Side-chain preferences of a minibinder against a bacterial YbjN domain

The target is a bacterial YbjN domain-containing protein, and the sequence used may represent a single domain of it. Its site spans helices and loops, mixing acidic side chains with aromatic ones. The binder is a 93-residue minibinder that meets this surface mainly through its third helix and the preceding loop. Nothing here is measured in a laboratory: every structure is computed, and every effect is judged from the predicted interface.

Target sequence: MDWITEAKRLFRMEKPEHFTNYRHCEECEEHDQTLIGATLDSIGLEELGNPGWDPICFATNEGKKYYMPALIRLSLETLDNDFYFAQLLFHLEYDGENNDLFLSCSPEQRAFIGSFIEFFVLNHAEALEQNYSDSEALRAYGIWSKTPE

Starting binder: VKYRDVLDKFFEHIEEFLKEKLGDNYEEILEAFKERFFGNTSDGYDLEIPAEHAAIKLSNALDYFQRFLAKHGVKLTNKEAKEIKDKIIKELQ

All mutations are in the binder, and each mutant is built from and compared with the best design so far, initially the starting sequence.

The first mutant changes Y to L at position 3, S to T at 59, N to T at 60 and A to I at 70. Binder Y3 and N60 hydrogen-bond to the target backbone at G52 and P51 respectively, while S59 rests on target F90 and A70 on target Y132. The mutant ranks far lower. The model cannot place it reliably, so no single mutation can be blamed.

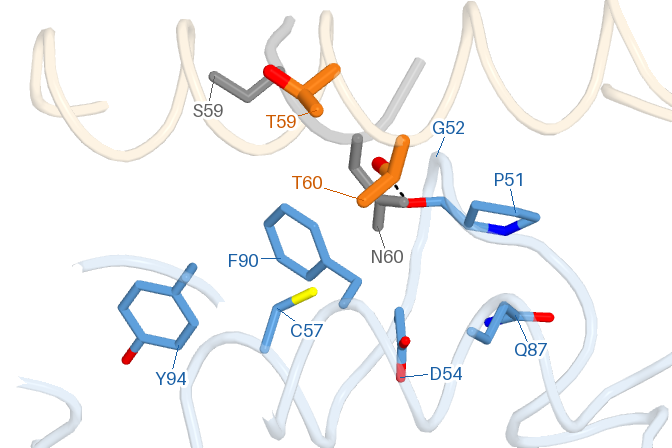
N to T at 60 and S to T at 59 near target P51, Q87 and F90, with old side chains gray, new ones orange and target residues blue. The close-ups each come from a single predicted structure, whose polar contacts are dashed; the text follows the consensus of the predictions, so the two can differ.

The second combines L to W at position 47, E to D at 52, H to F at 53 and I to Q at 56. Binder L47 lies against target E26, E30 and W53, and I56 against C57, F58 and Y94. Binder E52 and H53 hydrogen-bond to target H24 and E27 respectively. This combination comes out far behind in the prediction. Its binding position is also uncertain, leaving the cause unresolved.

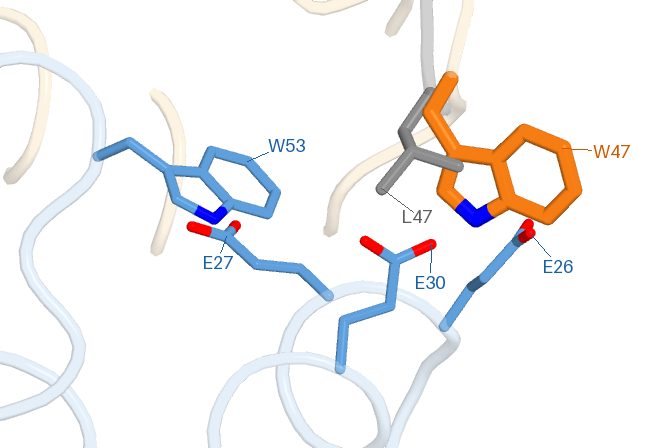
L to W at 47, laid onto the earlier design's pose, beside target E26, E27, E30 and W53.

Next, Y to M at position 3 is paired with R to K at 67, where the arginine touches target A86 and N131. The modelled interaction gets weaker. Binder K67 forms a salt bridge with target E136, but M3 keeps only the contact with target W53. Losing the hydrogen bond to G52 may outweigh the new charge pair, although the two effects are not separated.

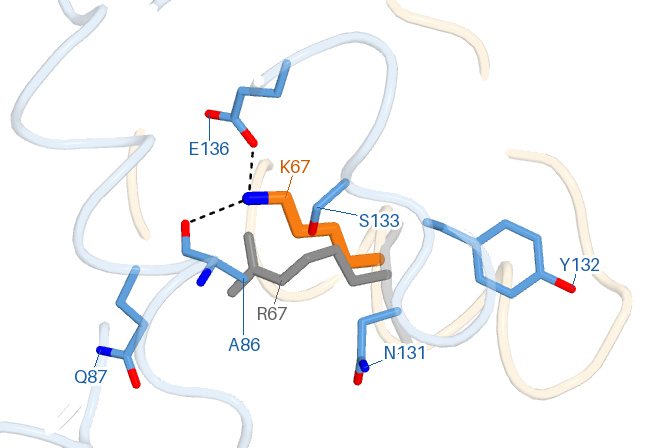
R to K at 67 among target A86, N131 and E136.

A single mutation, I to V at position 49, shortens a loop side chain that leans on target E27. The ranking is essentially unchanged. Valine keeps the contact, suggesting that the extra carbon contributes little, and the starting design is retained.

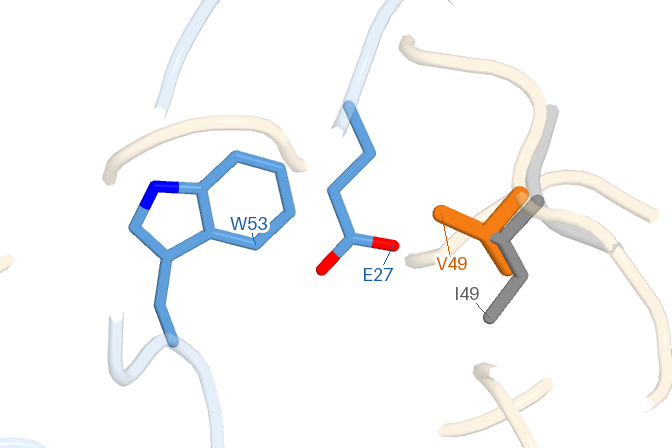
I to V at 49 beside target E27 and W53.

Another mutant carries Y to W at position 3, N to G at 60, D to Y at 63 and L to F at 76. Binder Y3 and N60 supply the backbone hydrogen bonds already described, D63 sits on target F90 near the similarly charged E136, and L76 grazes Y132. By the model, it is far less likely to bind. The tyrosine at 63 hydrogen-bonds to target E93, but both backbone bonds vanish, and binder F37 leaves target P51 and G52. A loosened hold on that loop is a plausible cause.

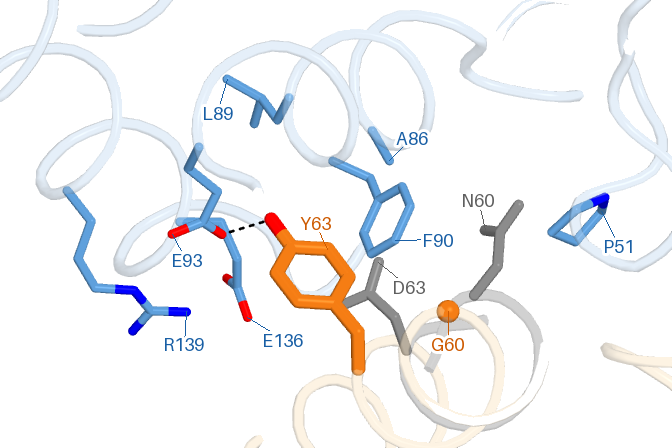
D to Y at 63 and N to G at 60 near target P51, F90, E93 and E136.

L to V at position 47 is then combined with N to Q at 60, whose asparagine bonds to target Q87 as well as P51. The leucine spans target E26, E30 and W53. The pair ranks about level and is not kept. Valine retains E26 and W53, while glutamine trades the old hydrogen bonds for one to target D54, so the particular bonds made by N60 appear replaceable.

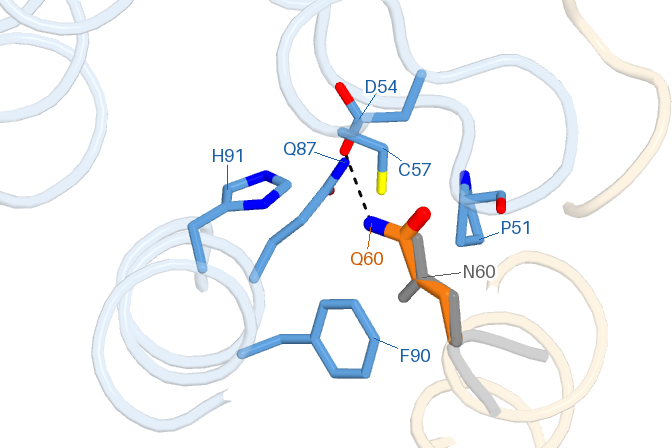
N to Q at 60 near target P51, D54, Q87 and F90.

K to H at position 57 replaces a lysine that forms a salt bridge with target E27, bonds to the G52 backbone and touches F58. This mutant ranks higher and becomes the best design so far. Histidine hydrogen-bonds to E27 and lies against both W53 and F58 of the target. A compact polar ring probably suits this meeting of acidic and aromatic residues better than a flexible charged chain.

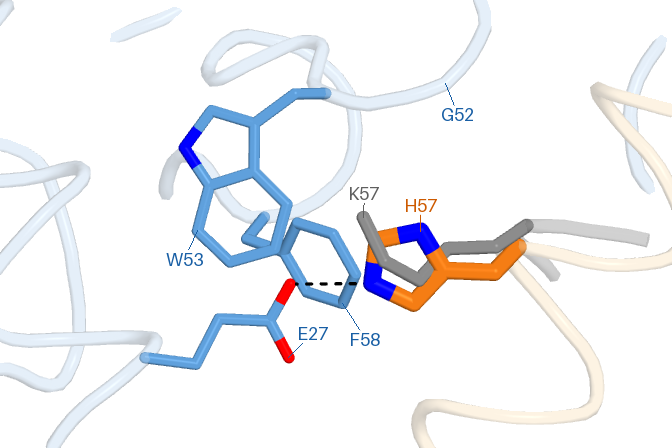
K to H at 57 among target E27, G52, W53 and F58.

A to G at position 70 removes a methyl group that touches target Y132. The modelled interaction gets stronger, and the glycine is carried forward with H57. The binder backbone now hydrogen-bonds to Y132. Glycine usually destabilizes a helix, but here it may allow a closer approach.

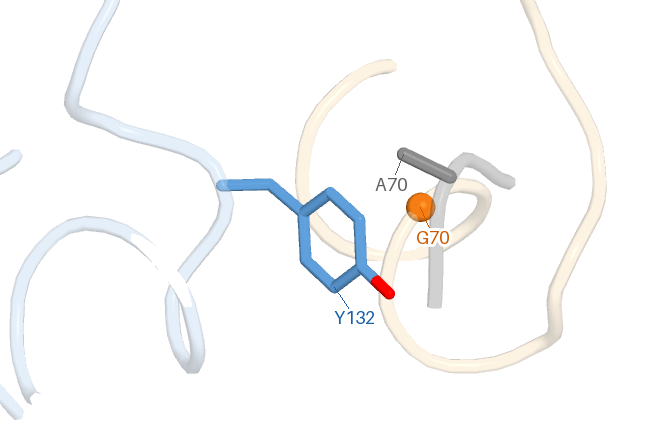
A to G at 70 beside target Y132.

F to V at position 37 shrinks a loop residue that covers target P51 and G52. The prediction shows little difference, and phenylalanine stays. Valine still touches P51, and its backbone bonds to target N50, perhaps compensating for the missing ring.

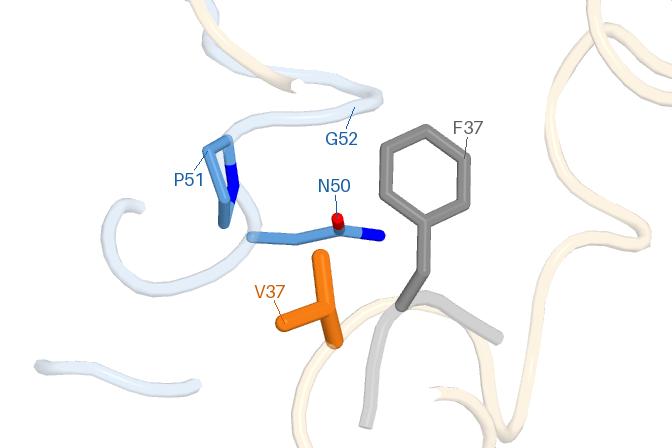
F to V at 37 near target N50, P51 and G52.

The following mutant joins F to A at position 37, I to V at 49, I to F at 56 and G to K at 70. The original residues contact, in order, target P51 and G52, E27, C57 and F58, and Y132. It ranks lower. Binder F56 extends to target F90 and Y94, but A37 only brushes P51 and K70 loses the bond to Y132. These losses could explain the decline, since the valine at 49 is neutral when tested alone.

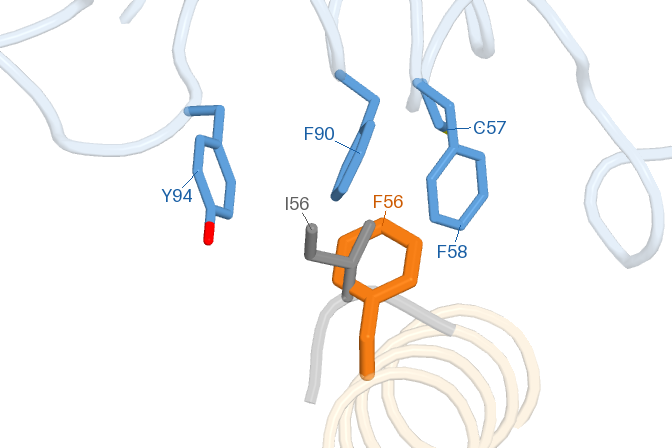
I to F at 56 among target C57, F58, F90 and Y94.

S to P at position 42, I to L at 49, P to R at 50 and N to D at 78 are tested together. Binder P50 rests on target H24 and C25, and I49 on E27, whereas S42 and N78 only skim N50 and R139 respectively. The modelled interaction gets much weaker. Proline at 42 reaches target W53 and arginine bonds to H24, but contact with C25 is lost, and binder L49 and H53 both sit less closely on E27. The loop may fit this acidic patch less well.

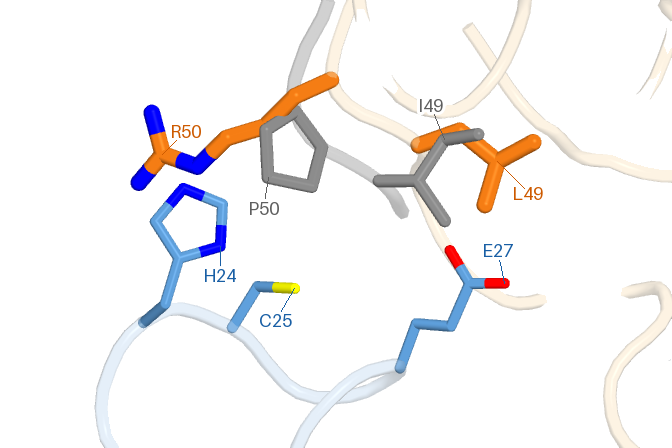
P to R at 50 and I to L at 49 near target H24, C25 and E27.

F to T at position 37 again removes the ring from target P51 and G52. The mutant comes out far behind in the prediction. Threonine leaves both residues and makes only marginal contact with target N50. Because the similarly shaped valine is tolerated, nonpolar character seems to matter more here than size.

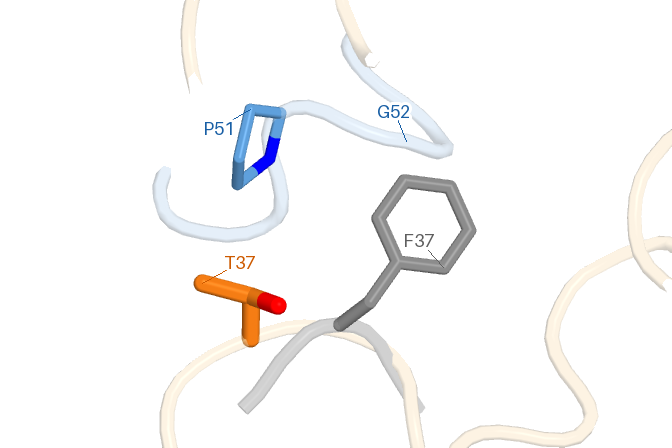
F to T at 37 beside target P51 and G52.

Y to E at position 3 replaces the tyrosine that bonds to the target G52 backbone and touches W53. The model rates binding as much less likely. Glutamate still reaches W53, but loses the hydrogen bond and brings negative charge toward an acidic target. Either could contribute, and the result is consistent with the poor showing of every other mutant lacking Y3.

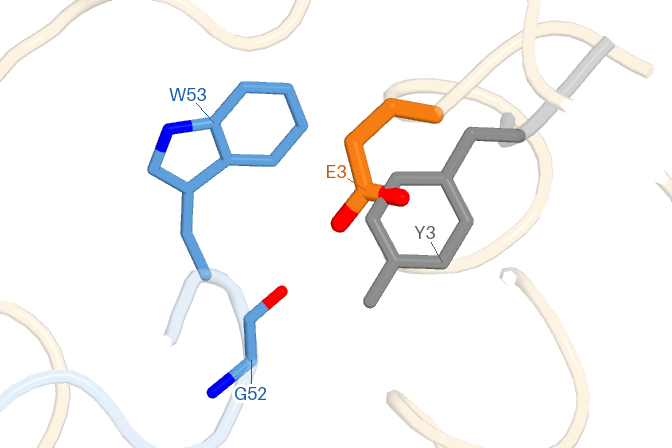
Y to E at 3 beside target G52 and W53.

L to N at position 47 alters a residue that now lies across target E26, E27, E30 and W53. It ranks far lower. Asparagine keeps only W53. Leucine, like the valine tolerated earlier, probably offers a nonpolar surface to the tryptophan and the carbon stems of the glutamates, which an amide imitates poorly.

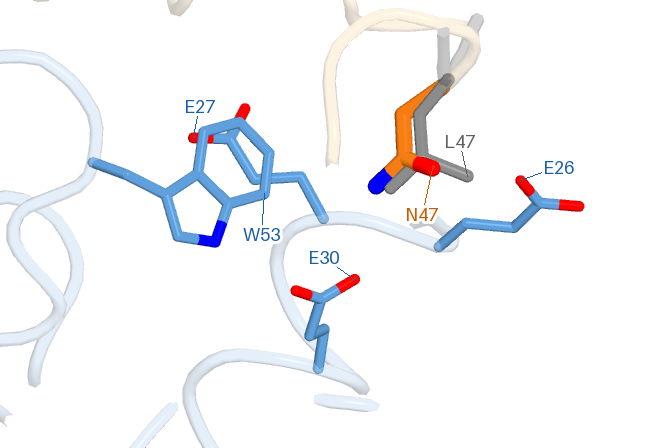
L to N at 47 among target E26, E27, E30 and W53.

A further mutant changes D to P at position 43, N to S at 60, A to S at 61 and Q to R at 66. In the best design so far, only N60 of these consistently contacts the target, at P51, Q87 and F90. The combination comes out ahead in the prediction, and all four mutations are kept. Binder P43 settles on target W53, S60 preserves the P51 backbone bond, and S61 lightly touches P51 and G52. Binder R66 bonds to the target Y132 backbone and forms a salt bridge with E136. Added packing and charge pairing may both help, though no mutation is isolated.

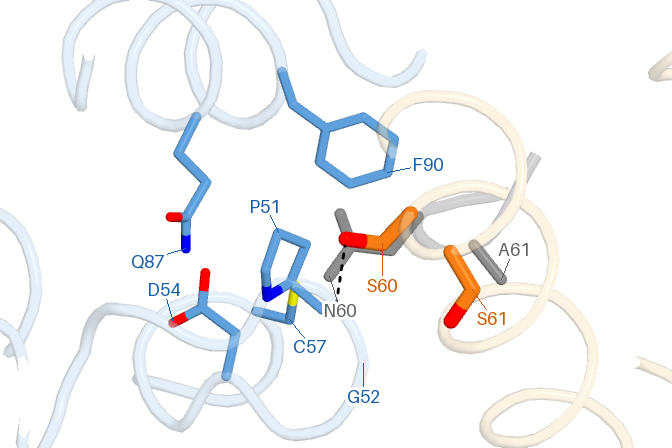
N to S at 60 and A to S at 61 near target P51, G52, Q87 and F90.

F to L at position 38 is paired with S to D at 59. The phenylalanine has no lasting target contact, and the serine touches target F90. By the model, this mutant is more likely to bind, and both mutations are retained. Binder L38 reaches target G52, while D59 keeps F90 and adds a hydrogen bond to Y94. A carboxylate is a good partner for a tyrosine hydroxyl, but the gain could come from either position.

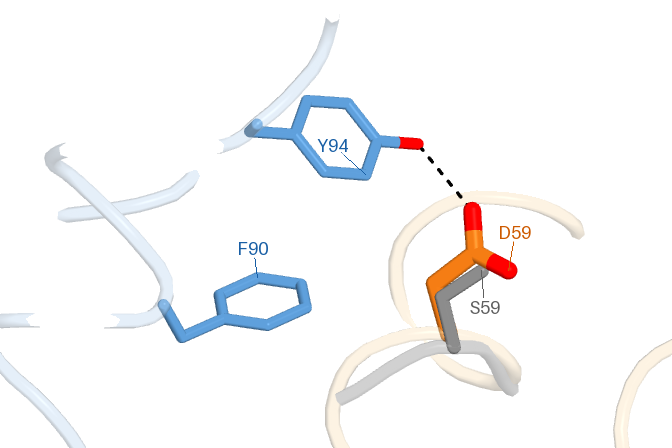
S to D at 59 beside target F90 and Y94.

This mutant is the best design overall, ranking far higher than the start with a confidently predicted interface. It carries L38, P43, H57, D59, S60, S61, R66 and G70.

Final binder: VKYRDVLDKFFEHIEEFLKEKLGDNYEEILEAFKERFLGNTSPGYDLEIPAEHAAIHLDSSLDYFRRFLGKHGVKLTNKEAKEIKDKIIKELQ

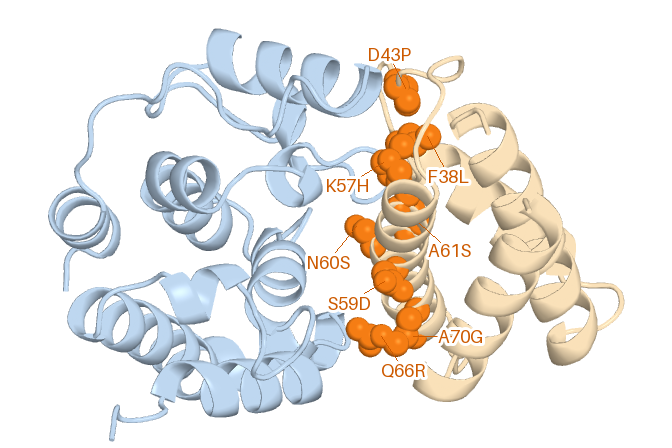
The final complex, with the target pale blue, the binder pale orange and side chains that differ from the start as orange spheres.

The predictions favor a binder that holds the target loop from N50 to W53 with both backbone hydrogen bonds and nonpolar packing. This means tyrosine at binder position 3 and hydrophobic residues at 37 and 47. They also favor histidine at 57, between target E27 and the aromatic W53 and F58, and glycine at 70 against Y132. Support for L38, P43, D59, S60, S61 and R66 comes only from combinations, which suggest value in pairing with target Y94 and E136. The clearest substitutions to avoid are glutamate at 3, threonine at 37 and asparagine at 47, each of which alone greatly weakens predicted binding.